The target was the flagellar protein FliL from Aeromonadales.

Target sequence: MFRLLAFCLLLAASGPLSAQEEAAEPAGPIYYTMTPDIITNYQHSGQNLGYVRVAVDLMLERPEQLPLVENNMPLLRDALNDLLAEKNRQEIRSLPARTALADEGRQRLNDLLLQEAGQTPIRRLLFTKFLYQ

Starting minibinder sequence: QNEEDSGESLEEVLREFEAMARREHGYTDEAIAAAIAELRARGLSDETAEAIMQFLFAFLDENEDRYPRAQ

Backbone model:
């Protein structure tokens, strides 16, 4: 007679979506990494001396502002390219100079987003890679 | 009236650094601790929040060979 069908459908390892409880309420800032890295030429006296590679992270004031940044990414990257091209290598070598450059970048990006969408979502801009090649 | 809203203690800055470095960039606790130890060894704990954050990420970038990211 039988044995019952011990149907081991227990593999309801349904835990693949445990992220579903993380819907939205963390009041903390949102981070966004600009990808790919920004690569731009640098020059001295009209000669192309090489490239600088920069990785940028943005800290946004609120999570719902992320689409605003993503939708305008080409504009923002172009502004950072222009900013980097304005500086020579000596101006961005020290820690204070990199910090000042990052704050200038933050202000320029927020100015653009204010024009495009009436918001200034960027709380902090950080260079997470700064490499001369 | 006193308003204790200073907003940016070193403790808060380091907590945000750890969150970014781990969540967004996949750095290990070992790498994060090494960056913070170097900040302290250089006496930079009194700098602004922006300078501290910029130093910490610069350290991670310059030392990725020694402190690679977790897989």
């Amino acid at each position: 007679m039988f044995r019952l069908l011990a149907f081991c459908l227990l593999l309801a390892a349904s835990g693949p979506l445990s992220a579903q409880e993380e819907a939205a309420e963390p009041a903390g800032p949102i981070y966004y990494t600009m990808t790919p890295d920004i690569i731009t030429n640098y020059q001295h006296s009209g000669q192309n001396l090489g490239y600088v590679r920069v990785a940028v992270d943005l800290m946004l004031e609120r999570p719902e502002q992320l689409p605003l940044v993503e939708n305008n990414m080409p504009l923002l990257r172009d502004a950072l390219n222009d900013l980097l091209a304005e500086k020579n290598r000596q101006e961005i070598r020290s820690l204070p100079a990199r910090t000042a450059l990052a704050d200038e970048g933050r202000q320029r990006l927020n100015d653009l987003l204010l024009q495009e969408a009436g918001q200034t979502p960027i709380r902090r801009l950080l260079f997470t890679k700064f490499l001369y090649q | 009236q006193n308003e204790e809203d200073s907003g940016e203690s070193l403790e808060e800055v380091l907590r945000e650094f750890e969150a970014m470095a781990r969540r967004e960039h996949g750095y290990t606790d070992e790498a994060i601790a090494a960056a913070i130890a170097e900040l302290r060894a250089r006496g930079l704990s009194d700098e602004t929040a922006e300078a501290i954050m910029q130093f910490l990420f610069a350290f991670l970038d310059e030392n990725e060979d020694r402190y690679p990211r977790a897989q």

Every structure and binding outcome described here was computed, not measured.

The first candidate combined H25R+E50Y. His25, in the binder's first helix, hydrogen-bonded to target Asp57 and lay against Thr128, while Glu50, in its third helix, formed a salt bridge with target Arg124. Per the model, the pair probably impaired recognition severely, and the starting design remained the incumbent. No reliable complex emerged. Two polar partners had given way to bulkier side chains, and either could have been responsible.

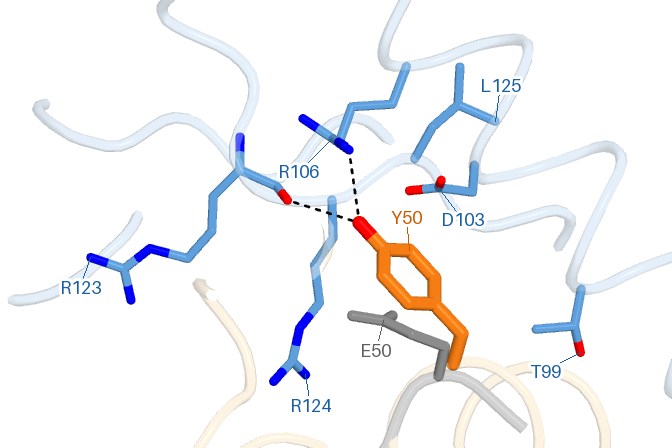
E50Y near target Thr99, Asp103 and Arg124, with the old side chain gray, the new one orange and target residues blue. Dashes in these pictures mark polar contacts in a single prediction; only those that persist from model to model count as bonds in the text.

Next came M20T+A51E. Met20, in the first helix, rested on target Tyr31, Asp57 and Leu126, and Ala51, in the third, grazed target Leu95 and Thr99. Adding these changes was expected to make binding no different, and they were not kept. Thr20 reached only Tyr31, while Glu51 settled against Thr99, so a loss and a gain may have cancelled.

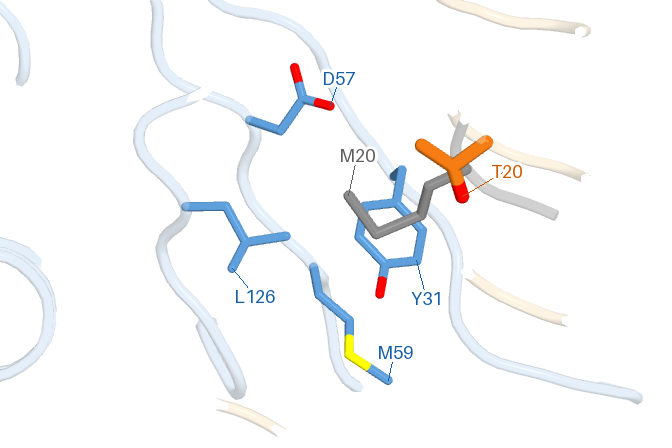
M20T beside target Tyr31, Asp57, Met59 and Leu126.

E8I+E24K altered Glu8, a loop residue salt-bridged to target Arg124, and Glu24, a first-helix residue lying against target Tyr31. When the pair was introduced into the incumbent, predicted binding held steady, and neither change was adopted. Ile8 only brushed Arg124, as Lys24 did Tyr31 and Thr33, and binder Gln54 lost its packing against target Phe127. Neither glutamate seemed essential in this setting.

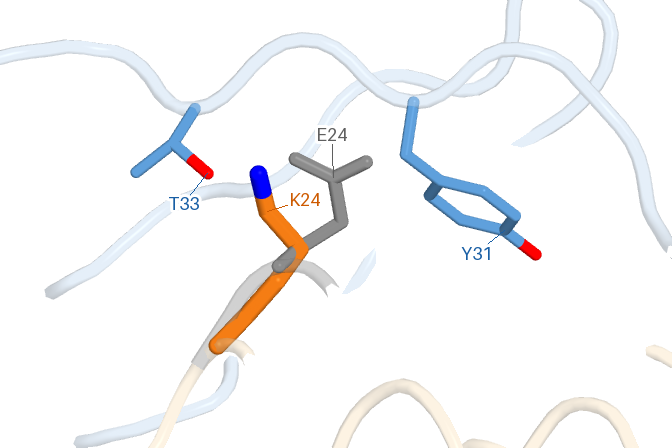
E24K beside target Tyr31 and Thr33.

E8L+F55H replaced the same loop glutamate along with Phe55, which touched target Leu95 from the third helix. Relative to the incumbent, this made a poorer predicted binder, with no dependable placement on FliL. Since the previous candidate had tolerated a similar residue at position 8, the likelier cause was setting a polar histidine against a leucine.

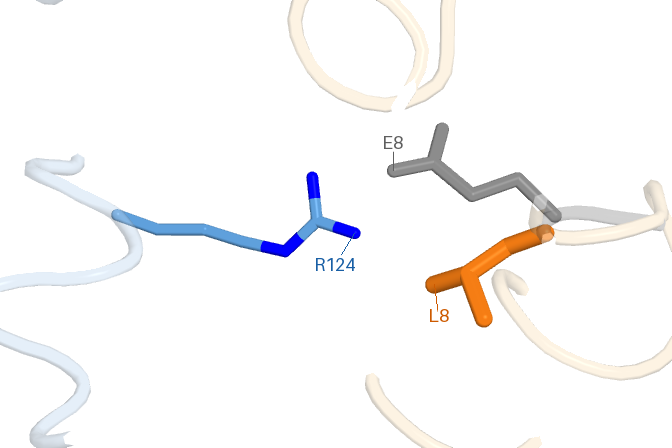
E8L beside target Arg124.

M20T+H25F changed both first-helix residues that met target Asp57, the methionine by packing and the histidine by a hydrogen bond. The modelled complex was about as tight as before, so the incumbent stayed. Thr20 again touched only Tyr31, Phe25 lay against Asp57 and Thr128, and binder Met53 gained contact with target Arg124. The added packing may have offset the missing hydrogen bond.

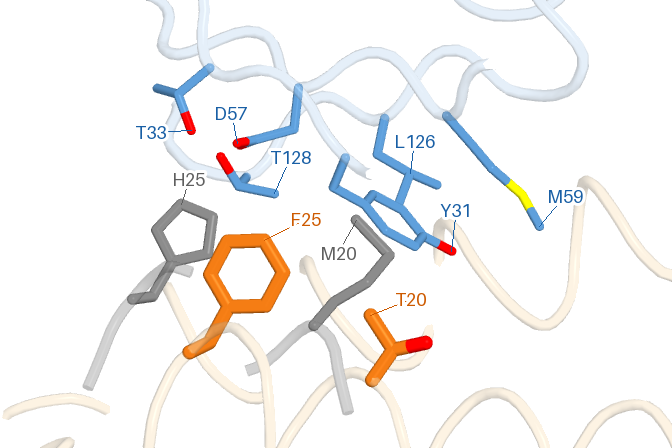
M20T+H25F among target Tyr31, Asp57, Leu126 and Thr128.

M20A+E50S shortened the methionine spanning target Tyr31, Asp57 and Leu126 and the glutamate paired with target Arg124. With these changes, predicted binding weakened. The model found no convincing arrangement, but such small side chains plausibly left both helices with too little to offer the target.

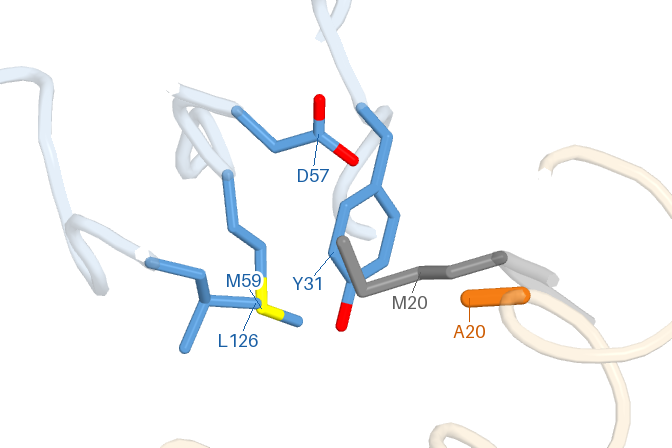
M20A beside target Tyr31, Asp57 and Leu126.

E50L, on its own, exchanged that salt bridge to target Arg124 for a branched hydrocarbon. Per the model, it probably enhanced recognition, and this candidate became the incumbent. Leu50 nestled against Thr99 and Asp103 of a target helix and Arg124 of a strand. Covering the nonpolar parts of these residues was apparently worth more than the charge pair.

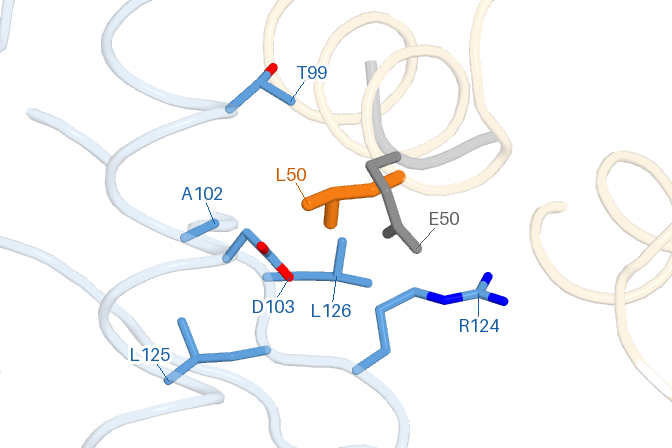
E50L among target Thr99, Ala102, Asp103 and Arg124.

E8A+D61Q removed the loop's salt bridge to target Arg124 and replaced Asp61, a third-helix residue that touched target Lys129 and hydrogen-bonded to the Phe130 backbone. Adding the pair was expected to tighten binding, and both changes were carried forward. Ala8 had no persistent partner, whereas Gln61 kept the aspartate's contacts and also reached Leu131. That longer reach was a plausible explanation, although neither change was tested alone.

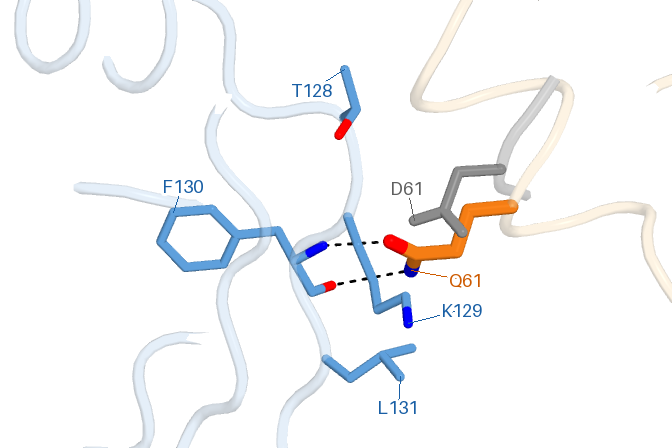
D61Q beside target Lys129, Phe130 and Leu131.

H25Y+L50F put larger aromatic side chains in place of His25, still against target Asp57 and Thr128, and Leu50, now against target Thr99, Ala102 and Arg124. When they entered the incumbent, predicted binding declined sharply. No trustworthy complex was obtained, though a rigid ring may have crowded the space that leucine fitted.

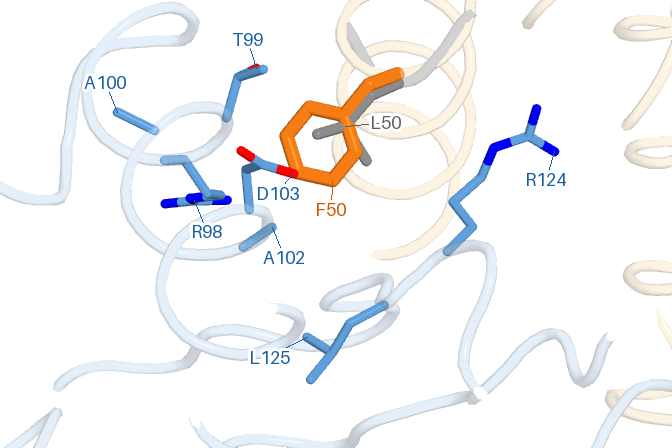
L50F laid onto the earlier design's pose, near target Thr99, Ala102 and Arg124.

L50R+A51N altered the same leucine and its neighbor Ala51, which skimmed target Leu95 and Thr99. Relative to the incumbent, the candidate was a far poorer predicted binder, and its position on FliL was unresolved. Lost nonpolar packing and repulsion between Arg50 and target Arg124 were possible causes.

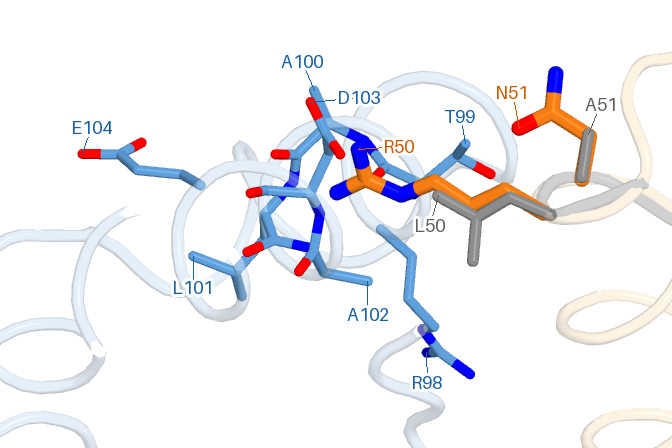
L50R+A51N laid onto the earlier design's pose, near target Arg98, Thr99, Ala102 and Asp103.

E16V+Q54K replaced first-helix Glu16, by then salt-bridged to target Arg124, and third-helix Gln54, which lay along target Leu126 and Phe127 and hydrogen-bonded to the latter's backbone. The complex was predicted to be much weaker. Its geometry was uncertain, but removing an acid and adding a base probably suited this arginine- and lysine-bearing surface poorly.

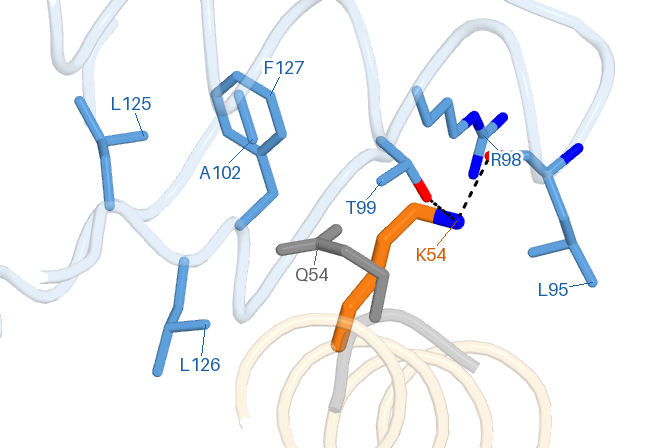
Q54K among target Arg98, Thr99, Leu126 and Phe127.

E4P+M20I changed Glu4, a loop residue just touching target Arg123, and Met20, still on target Tyr31, Asp57 and Leu126. With this pair, predicted binding improved, giving a new incumbent. Pro4 made no lasting contact and Ile20 touched only Tyr31. Binder Glu16 gained a hydrogen bond to Tyr31, while binder Gln54 lost its packing on Leu126. The first helix may have seated better, but the credit could not be assigned to either change.

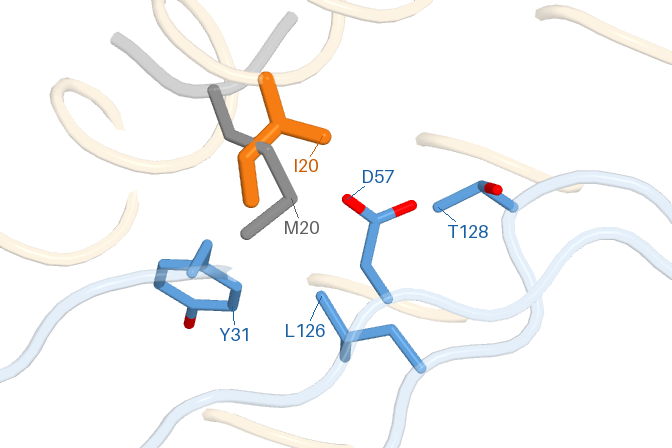
M20I beside target Tyr31, Asp57 and Leu126.

M53Q placed an amide where Met53, in the third helix, pressed on target Leu126. Per the model, it probably impaired recognition greatly, and it was set aside. Gln53 still touched Leu126 and added a hydrogen bond to Arg124, so the contacts did not explain the loss.

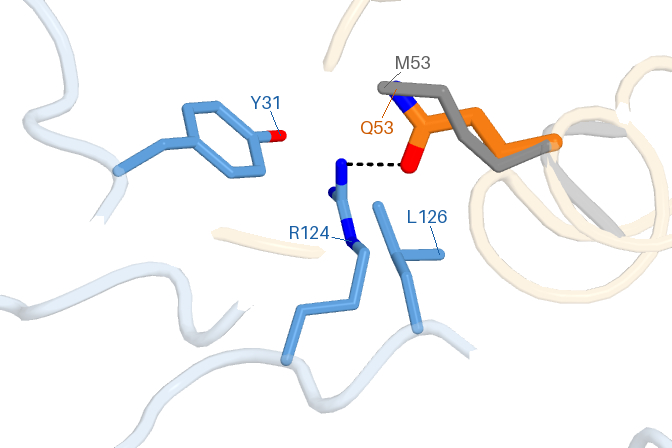
M53Q beside target Tyr31, Arg124 and Leu126.

E24K+L50S replaced Glu24, now hydrogen-bonded to target Thr33, and Leu50, which sat among target Thr99, Ala102, Asp103 and Arg124. Adding both was expected to make binding far weaker. Lys24 leaned on Tyr31, and Ser50 scarcely reached Thr99 and Arg124. New contacts from binder Glu16 to target Pro29 and from binder Gln54 to the target's Leu125 backbone did not compensate. Because E24K had been tolerated earlier, losing the leucine was the likelier cause.

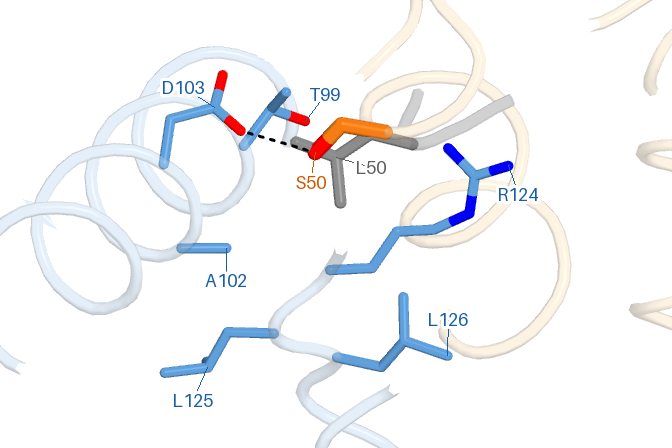
L50S among target Thr99, Ala102, Asp103 and Arg124.

A19E added a charge at a first-helix position that had no regular partner on the target. When it was introduced into the incumbent, computed binding held steady, and the change was not retained. Glu19 likewise stayed out of the interface, which presumably explained the indifference.

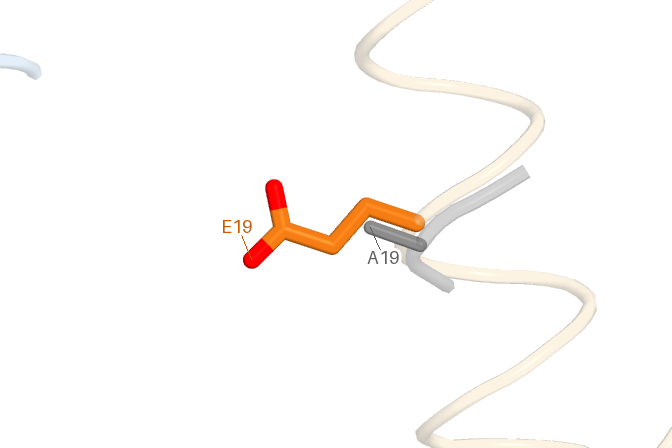
A19E, with no target residue close enough to be drawn.

F57N substituted a small amide for the third-helix ring resting on target Thr128. Relative to the incumbent, it made a much poorer predicted binder that could not be placed reliably. This single change suggested that the phenylalanine's broad nonpolar face supported the interface, the binder's own fold, or both.

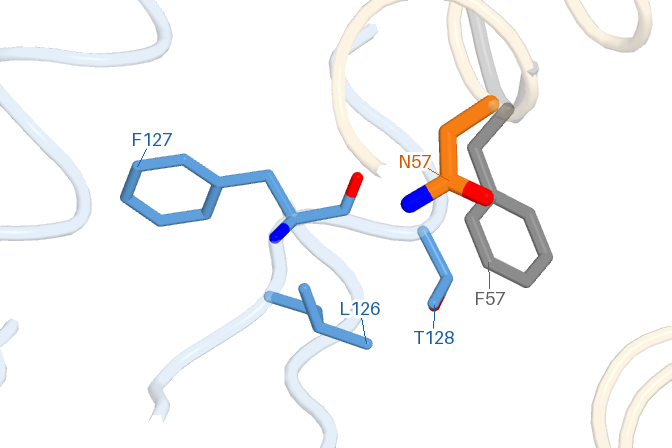
F57N laid onto the earlier design's pose, near target Leu126, Phe127 and Thr128.

L50Q+F57M changed both the leucine between the target's helix and Arg124 and the ring on target Thr128. The modelled complex was far weaker. Gln50 touched Asp103 and hydrogen-bonded to the Leu125 backbone, while Met57 stayed on Thr128. Binder Gln61 left Leu131 and moved its backbone hydrogen bond from Phe130 to Phe127. Along with a new salt bridge from binder Glu62 to target Arg98, this suggested that the third helix had slipped into a less favorable position.

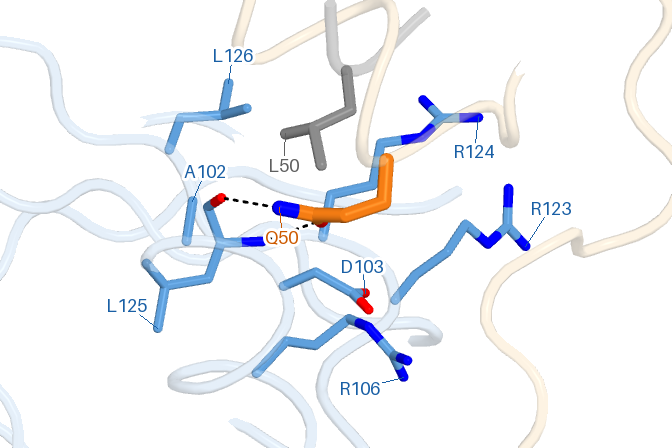
L50Q among target Ala102, Asp103, Arg124 and Leu125.

A8E+M53Q restored glutamate where Ala8 only grazed target Arg124 and again replaced the methionine on target Leu126. With the two together, predicted binding improved, and the candidate became the incumbent. Glu8 formed a salt bridge with Arg124, and Gln53 hydrogen-bonded to the same arginine while touching Leu126. Binder Gln54 regained Leu126, and binder Ala58 met target Leu95. Since M53Q alone had been harmful, the glutamine may have needed Glu8 to complete a polar network, though A8E could have supplied the gain by itself.

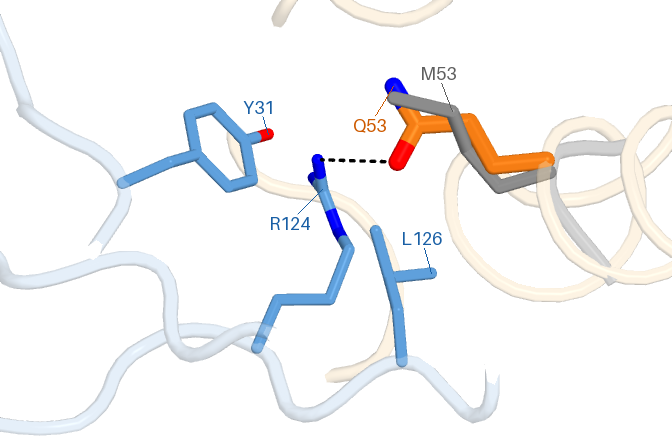
M53Q near target Tyr31, Arg124 and Leu126.

E16K+Q61F replaced Glu16, which bonded to target Tyr31 and Arg124, and Gln61, which lay along target Lys129, Phe130 and Leu131 and hydrogen-bonded to the Phe130 backbone. When these changes entered the incumbent, predicted binding declined steeply, and they were dropped. No credible complex emerged. Lysine would be expected to repel Arg124, and a phenylalanine side chain could not supply the hydrogen bond.

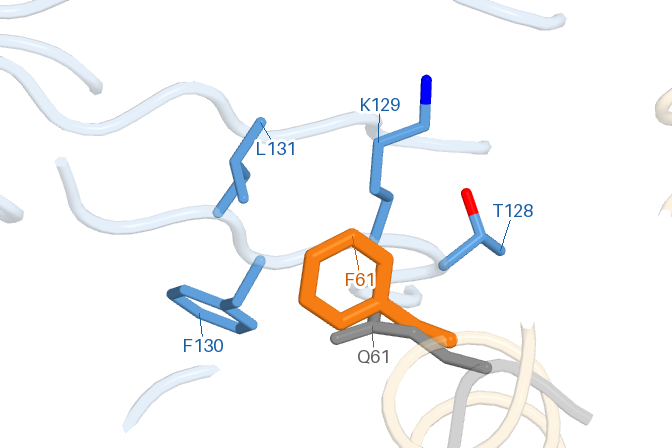
Q61F beside target Lys129, Phe130 and Leu131.

The best design overall carried E4P+M20I+E50L+M53Q+D61Q, with position 8 back at its original glutamate. It was predicted to bind far better than the starting design, and its interface was modelled with confidence.

Final minibinder sequence: QNEPDSGESLEEVLREFEAIARREHGYTDEAIAAAIAELRARGLSDETALAIQQFLFAFLQENEDRYPRAQ

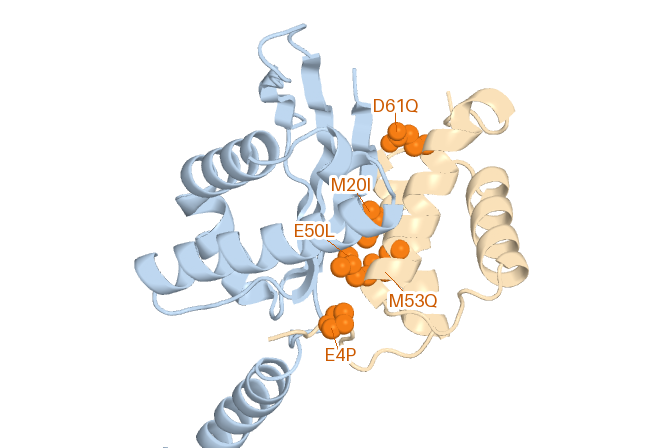
The whole final complex, with the target pale blue, the binder pale orange and side chains that differ from the start as orange spheres.

The predictions favored a binder that laid its third helix along the FliL strand running from Arg124 to Leu131. On that helix they preferred a medium-sized hydrophobic residue, Leu50, between target Thr99 and Arg124, and an aromatic ring, Phe57, over target Thr128, with binder Phe55 and Ala58 covering target Leu95. Glutamines at binder positions 54 and 61 combined packing with hydrogen bonds to the target backbone at Phe127 and Phe130.

Target Arg124 was best served by acidic and polar partners, namely Glu8, Glu16 and Gln53, the last favored only alongside Glu8. On the binder's first helix, Glu16 and Ile20 met target Tyr31, Glu24 bonded to target Thr33, and His25 bonded to target Asp57 and Thr128, although positions 20, 24 and 25 tolerated some substitution.

The clearest things to avoid were a small polar residue at binder position 57 and an unsupported glutamine at 53. Paired changes also argued, less directly, against aromatic, basic or small and polar residues at 50, arginine or tyrosine at 25, histidine at 55, and giving up the acid at 16 or the amides at 54 and 61.